# A nanobody against a Bacillota Se/S carrier-like protein

Let's begin with the surface our nanobody covers: a helix and a neighbouring stretch of sheet, where hydrophobic side chains lie among charged ones. It belongs to a putative Se/S carrier protein-like domain-containing protein from Bacillota.

Here is the target: MSSILAVFRSRAQTLDYVMRLKSNGINAAAVSTPREANVGCGLSAKIGTYDLARARNVLAYCNRSAFVGFFRVENNCGRTYVYPV

And here is the starting nanobody: EVQLLESGGGEVQPGGSLRLSCAASGFTFSDYFMSWYRQAPGKQREWVSVIDDEGKAAYAESVKGRFTISRDNAKNTLYLQMSSLRAEDTAVYYCAKSKEIQSIDPDYWGQGTLVTVKP

Co-folded model of the target and the binder:
């Protein structure tokens, strides 16, 4: 099972991005940032892997001054793997 | 039993200000994200603002710079300070509680309070 996280160093920017994604019809949620990411503000935008291209386009309309990056999160056999995409 | 009771609505001239309040009970207010939504006659309910459990907020583009969401956890009260009001802000405003902690999605709504901005 895998997902994409958009990570910011600002909770306000994270919240704004999640709401913008939802307004564009993308199934998005605010979630706790996994420790394995080792960056951010503790709150990240979670989206499905197949929505990544649309999610990148939406980001262009948001305040992204605190944006760190997009990360793929994979959970295999009870372990969490996080890597940039 | 969750209760959300909005107040502070009324009539105001364009350019005017109002402060809405939402008294909350029946849950641990400080743990939840809280939101304001609004519904104009004949329109779908739309998101206005959200505030997380740490007091950080986001706003719909149509209200940025004019509206400020805040919370007072000691009084279990959510607020919406509205300024520079316009005719298009006329709507019933709803307080909403998130479904779960750290969830932006609401599952409980107040009865609403009417804001009318005169033409």
């Amino acid at each position: 099972m895998s997902s994409i996280l958009a990570v910011f160093r600002s909770r306000a920017q994270t919240l704004d991005y999640v709401m913008r994604l939802k307004s564009n019809g993308i199934n998005a949620a605010a979630v706790s940032t996994p420790r394995e990411a080792n960056v951010g503000c503790g709150l990240s935008a979670k989206i499905g892997t197949y929505d990544l291209a649309r999610a990148r386009n939406v980001l262009a309309y948001c305040n992204r001054s605190a944006f760190v990056g997009f990360f793929r999160v994979e959970n295999n056999c009870g372990r969490t793997y996080v890597y940039p995409v | 039993e969750v209760q959300l009771l909005e107040s502070g609505g009324g009539e105001v001239q364009p350019g005017g200000s109002l402060r809405l309040s939402c008294a909350a009970s029946g849950f641990t207010f400080s743990d939840y994200f809280m939101s304001w939504y609004r519904q104009a006659p004949g329109k779908q309910r739309e998101w206005v603002s959200v505030i997380d459990d740490e007091g950080k907020a986001a706003y719909a583009e149509s209200v940025k710079g004019r509206f400020t969401i805040s919370r007072d956890n000691a009084k279990n009260t959510l607020y919406l300070q509205m300024s520079s009001l316009r005719a298009e802000d006329t709507a019933v405003y709803y307080c909403a509680k998130s479904k779960e902690i750290q969830s932006i999605d609401p599952d409980y709504w107040g009865q609403g309070t009417l804001v009318t901005v005169k033409p």

Nobody has measured binding here; every structure and outcome is a computer prediction. Each mutant carries one substitution in the nanobody and is compared with the reference, the best design so far. Residues are numbered sequentially along each chain, without an antibody numbering scheme.

## 1. Threonine in place of Val50

Val50, in CDR2, just grazes the target's Met19. Threonine is predicted to be severely damaging, and the nanobody has no reliable placement. The two side chains are similar in size, so the cost may lie in burying a hydroxyl group.

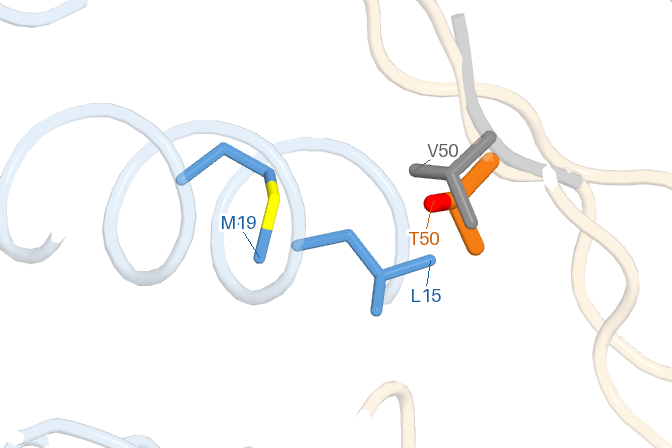
Threonine (orange) in place of Val50 (gray), with target Leu15 and Met19 in blue. In every panel, a dashed line is a polar contact in that particular model; the discussion ignores those that don't recur across predictions.

## 2. Tyrosine in place of Val50

Now an aromatic ring takes over that glancing contact with target Met19. This is expected to reduce affinity sharply. With no dependable complex to inspect, we can only suspect that the ring lacks room.

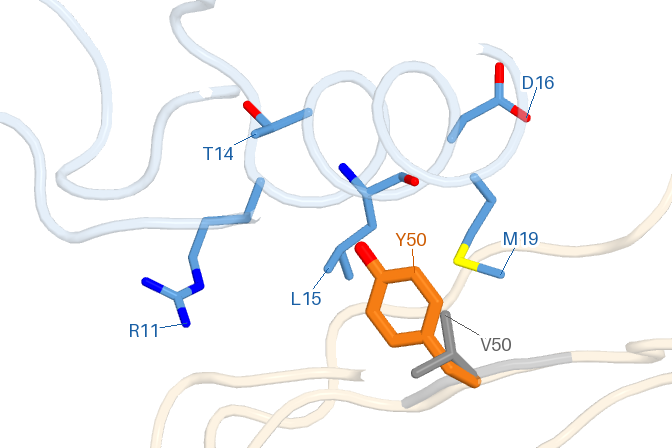
Tyrosine in place of Val50, overlaid on the reference near target Leu15 and Met19.

## 3. Tyrosine in place of Ala58

Further along CDR2, Ala58 rests against the target's Leu15 and Asp16. Tyrosine is predicted to be very damaging, leaving the binding mode uncertain. A space that suits a methyl group probably cannot hold a ring.

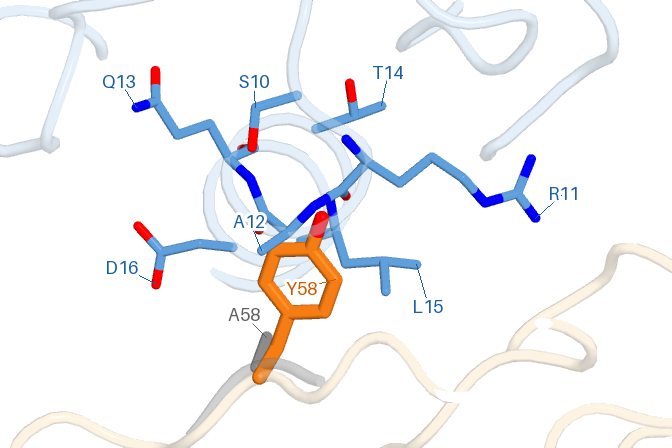
Tyrosine in place of Ala58, overlaid on the reference near target Ala12, Leu15 and Asp16.

## 4. Asparagine in place of Ala58

What about a more modest, polar side chain against target Leu15 and Asp16? Asparagine is expected to reduce affinity greatly. No convincing complex emerges; either its extra bulk or its polarity could be responsible.

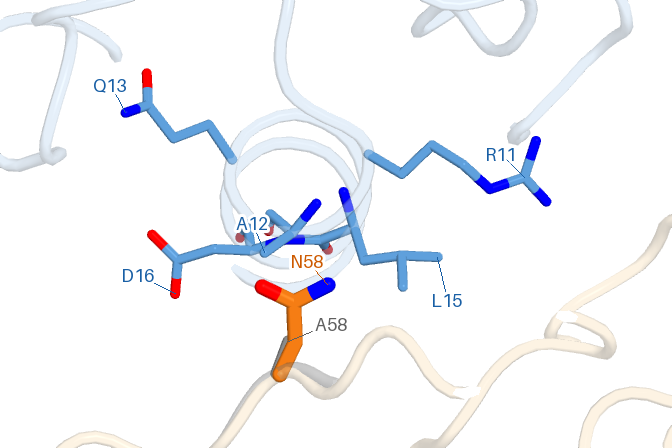
Asparagine in place of Ala58, overlaid on the reference near target Leu15 and Asp16.

## 5. Leucine in place of Phe33

In CDR1, Phe33 lies against the target's Leu15 and Leu43. Leucine is predicted to be highly damaging, with no settled orientation for the nanobody. Though hydrophobic, it may lack the breadth to span helix and strand.

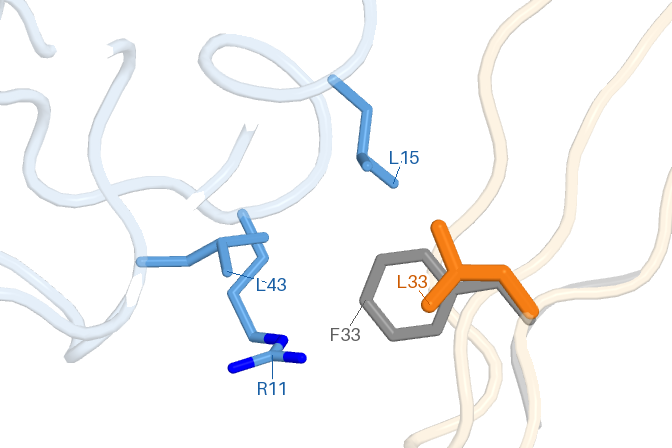
Leucine in place of Phe33, overlaid on the reference near target Leu15 and Leu43.

## 6. Aspartate in place of Glu54

Glu54, in CDR2, leans on the target's Arg11 and forms a salt bridge with it. Aspartate is expected to reduce affinity steeply, and its contacts cannot be assigned. The charge is unchanged, which suggests that the shorter reach matters here.

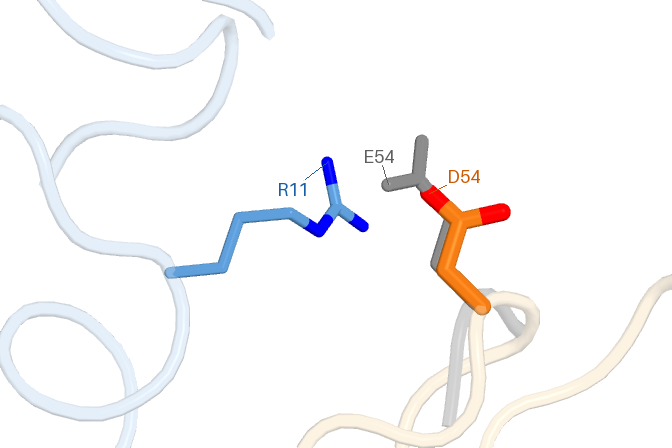
Aspartate in place of Glu54, overlaid on the reference near target Arg11.

## 7. Phenylalanine in place of Ala58

We return to the alanine facing target Leu15 and Asp16. Phenylalanine is predicted to be severely damaging, and gives no trustworthy complex. It lacks tyrosine's hydroxyl, so bulk looks like their shared problem.

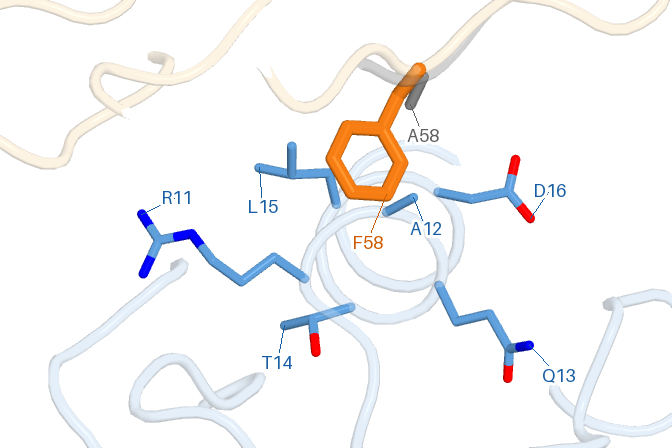
Phenylalanine in place of Ala58, overlaid on the reference near target Leu15 and Asp16.

## 8. Alanine in place of Asp105

Over in CDR3, Asp105 forms a salt bridge with the target's Lys22. Alanine is expected to reduce affinity substantially. The nanobody's placement becomes uncertain, perhaps because that charge pair helps anchor the loop.

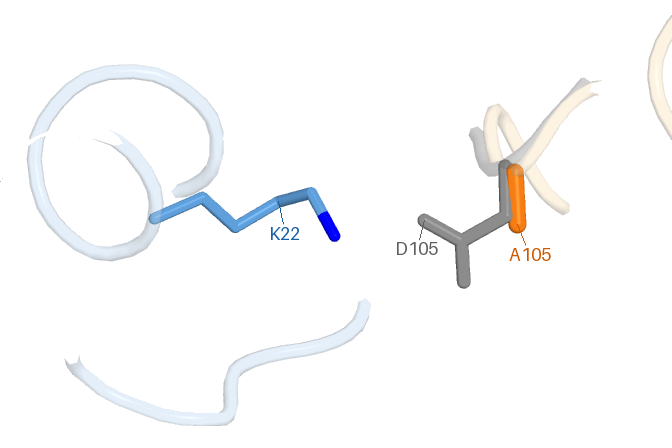
Alanine in place of Asp105, overlaid on the reference near target Lys22.

## 9. Isoleucine in place of Asp52

Asp52, in CDR2, pairs its charge with the target's Arg11 and also touches Leu15. Isoleucine is predicted to be very damaging, with no clear binding mode. Added hydrophobicity apparently cannot make up for the missing carboxylate.

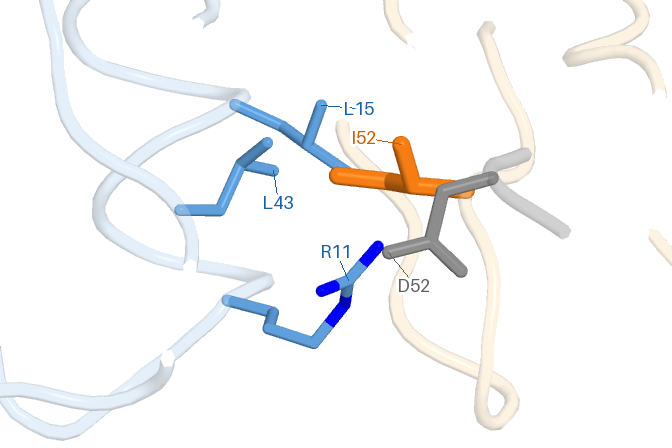
Isoleucine in place of Asp52, overlaid on the reference near target Arg11 and Leu15.

## 10. Serine in place of Glu54

This substitution shortens and neutralizes the side chain that bridges to target Arg11. It is expected to reduce affinity greatly, so the starting design remains our reference. The lost salt bridge is a plausible cause, though the complex is too uncertain to tell.

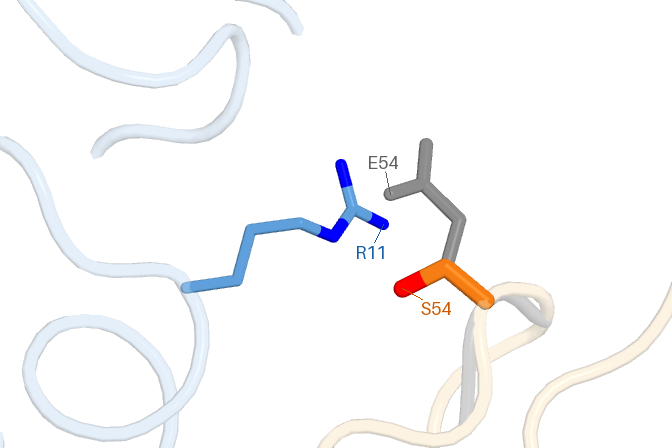
Serine in place of Glu54, overlaid on the reference near target Arg11.

## 11. Valine in place of Lys56

Lys56, in CDR2, lies alongside the target's Arg11. Valine is predicted to be tolerated, with little net change, and the reference stays. It touches target Arg11, Ala12 and Leu15, but the nanobody's Gln102 loses its hydrogen bond to target Ser32. Gain and loss may cancel.

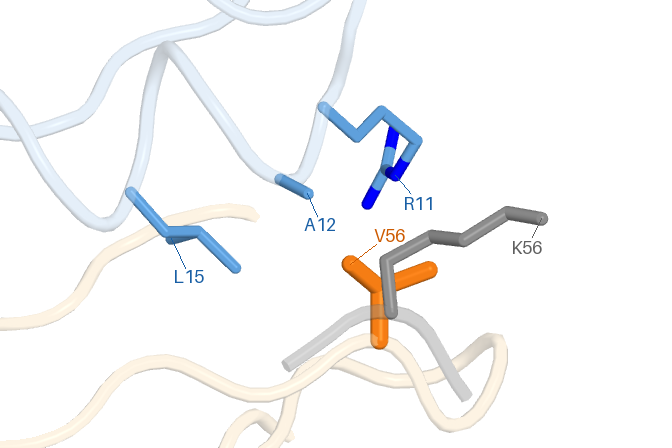
Valine in place of Lys56, with target Arg11, Ala12 and Leu15.

## 12. Serine in place of Lys56

Now a small polar residue replaces that lysine beside target Arg11. Serine is expected to enhance affinity, and this mutant becomes the reference. Ser56 touches the target's Arg11 and Ala12. Removing a positive charge beside arginine probably helps, and serine, unlike valine, does so while sparing the nanobody's Gln102 hydrogen bond.

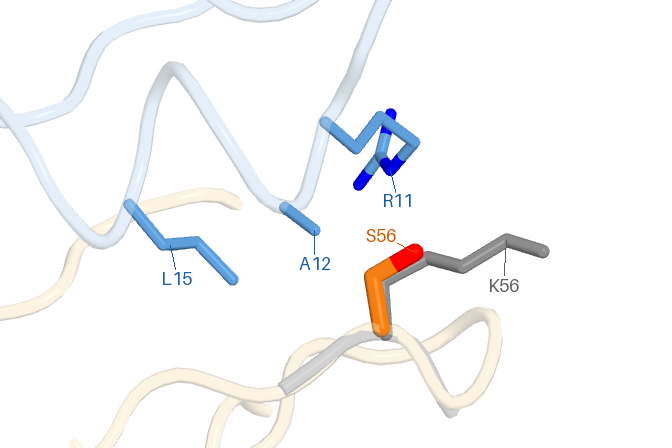
Serine in place of Lys56, with target Arg11, Ala12 and Leu15.

## 13. Leucine in place of Ile104

With Ser56 carried forward, Ile104 in CDR3 sits against the target's Val18, Met19 and Ala30. Leucine is predicted to be advantageous, and the reference now carries both substitutions. Leu104 keeps those partners and also reaches target Leu15. Moving the branch point outward seems to fit this hydrophobic patch better.

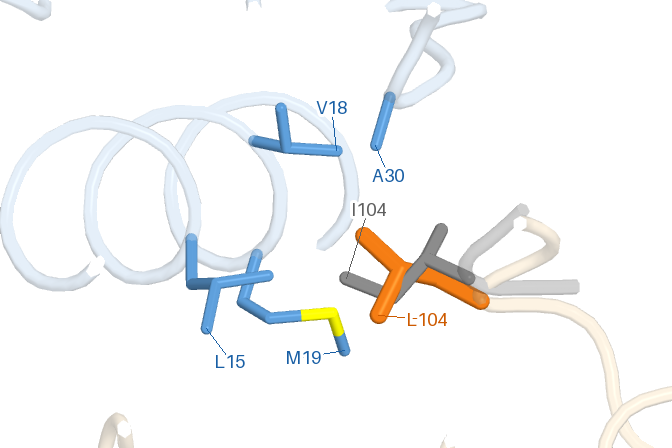
Leucine in place of Ile104, with target Leu15, Val18, Met19 and Ala30.

## 14. Proline in place of Asp52

In this reference, Asp52 still bridges to target Arg11 and touches Leu15. Proline is predicted to be highly damaging, and no reliable arrangement emerges. It removes the charge and constrains the backbone, either of which could unsettle CDR2.

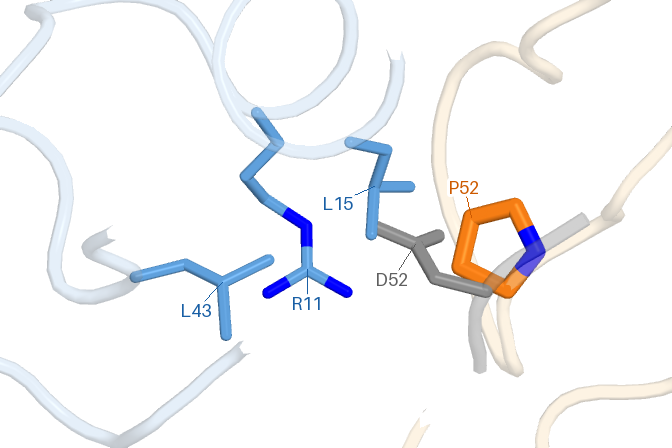
Proline in place of Asp52, with target Arg11, Leu15 and Leu43.

## 15. Tyrosine in place of Asp105

Here a ring replaces the acid paired with target Lys22. The substitution is expected to reduce affinity and is not kept. Tyr105 lies against Lys22 and hydrogen-bonds to the target's Asn27 and Ala28 backbone, while the nanobody's Leu104 backbone gains a hydrogen bond to Lys22. Even together, these apparently fall short of the salt bridge.

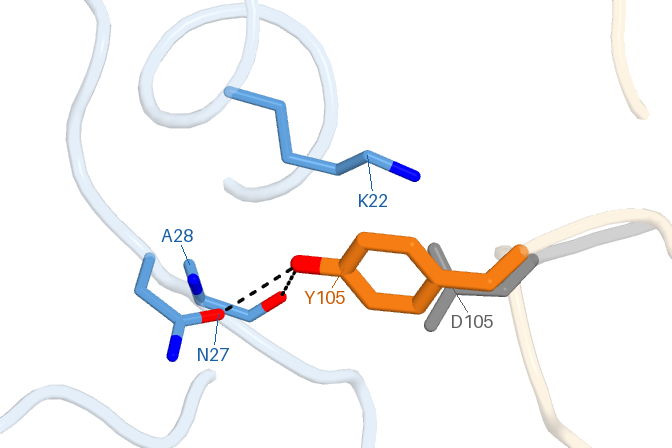
Tyrosine in place of Asp105, with target Lys22, Asn27 and Ala28.

## 16. Phenylalanine in place of Ala58

We revisit this substitution with Ser56 and Leu104 in the nanobody, and Ala58 still against target Leu15 and Asp16. It is again predicted to be severely damaging. The complex is poorly defined, presumably because space remains tight.

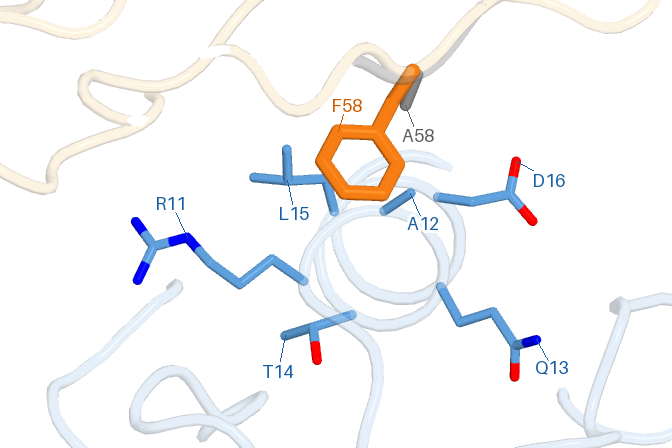
Phenylalanine in place of Ala58, overlaid on the reference near target Ala12, Leu15 and Asp16.

## 17. Tyrosine in place of Ala58

Next comes tyrosine on the same background, facing target Leu15 and Asp16. It is expected to reduce affinity sharply, leaving no credible placement. Crowding is once more the simplest reading.

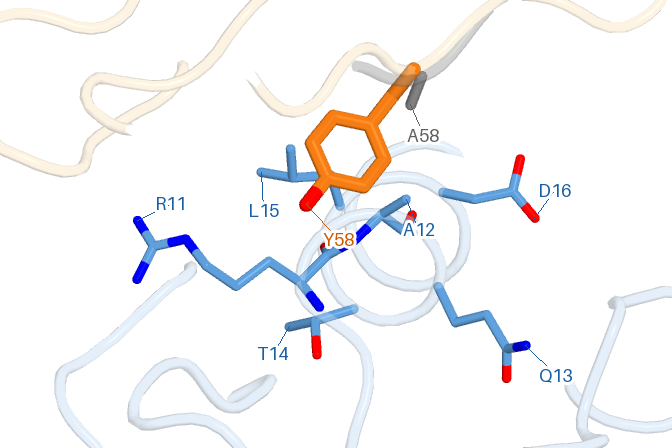
Tyrosine in place of Ala58, overlaid on the reference near target Leu15 and Asp16.

## 18. Serine in place of Glu54

Glu54 retains its salt bridge to target Arg11 in the current reference. This time serine is predicted to be tolerated, with no clear gain, so the reference stands. Ser54 touches Arg11 and hydrogen-bonds to it, while the nanobody's Ser56 loses contact with target Ala12. Compare mutant 10: the interface with Ser56 and Leu104 may be better able to spare this charge, though we cannot credit either alone.

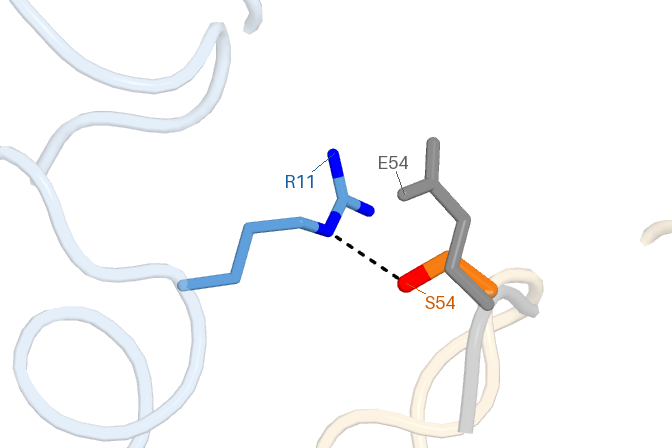
Serine in place of Glu54, with target Arg11.

## 19. Glutamate in place of Asp52

This substitution adds a methylene group to the acid that meets target Arg11 and Leu15. It is predicted to be very damaging and is not kept. Yet Glu52 preserves both the salt bridge and the Leu15 contact, so the contacts do not explain the loss.

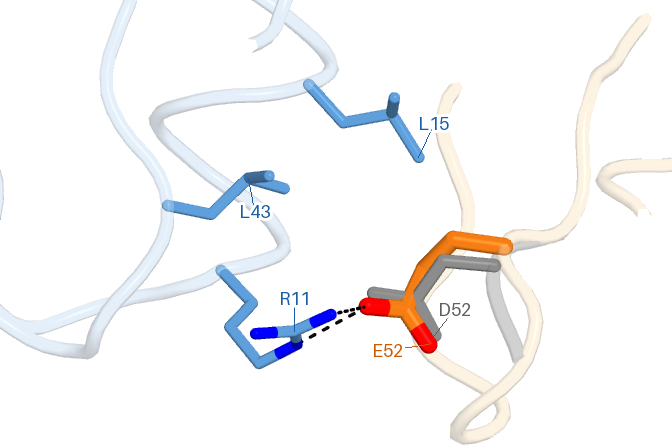
Glutamate in place of Asp52, with target Arg11, Leu15 and Leu43.

## What the predictions favor

The best design overall is mutant 13, with serine in place of Lys56 and leucine in place of Ile104. Together they are expected to enhance affinity greatly over the start, although the interface is predicted with only moderate confidence.

Here is its sequence: EVQLLESGGGEVQPGGSLRLSCAASGFTFSDYFMSWYRQAPGKQREWVSVIDDEGSAAYAESVKGRFTISRDNAKNTLYLQMSSLRAEDTAVYYCAKSKEIQSLDPDYWGQGTLVTVKP

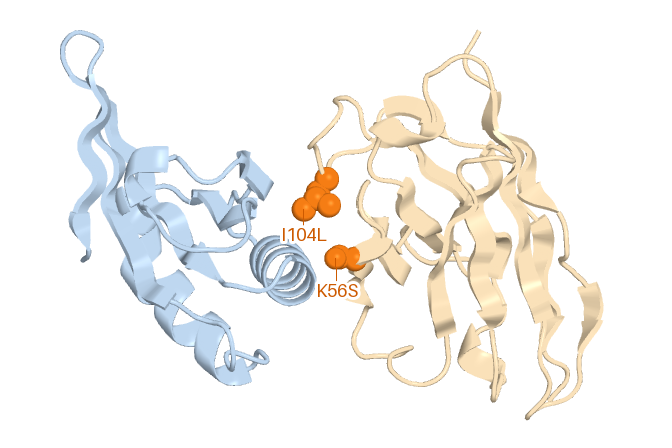
The whole final complex, with the target pale blue, the nanobody pale orange, and its Ser56 and Leu104 side chains as orange spheres.

So what does this target want? At the centre, the predictions favor well-fitted hydrophobic side chains: Phe33 across the target's Leu15 and Leu43, and Leu104 against its Leu15, Val18, Met19 and Ala30. Nearby, they favor keeping the nanobody's Val50 and Ala58 compact and nonpolar.

Around that centre, they favor acids facing the target's basic residues, especially Asp52 opposite Arg11 and Asp105 opposite Lys22. Nanobody position 56 does best with a small, neutral serine, and Glu54 can give way to serine only in the improved background. The nanobody's Trp47, Asp53, Glu61, Lys64 and Gln102 also make modelled contacts, but no mutant tests them.

The predictions argue against enlarging Ala58, putting threonine or tyrosine at position 50, trading Phe33 for leucine, shortening Glu54 to aspartate, or neutralizing Asp105. At position 52, even another acid is disfavored: this surface appears to need shape and charge matched together.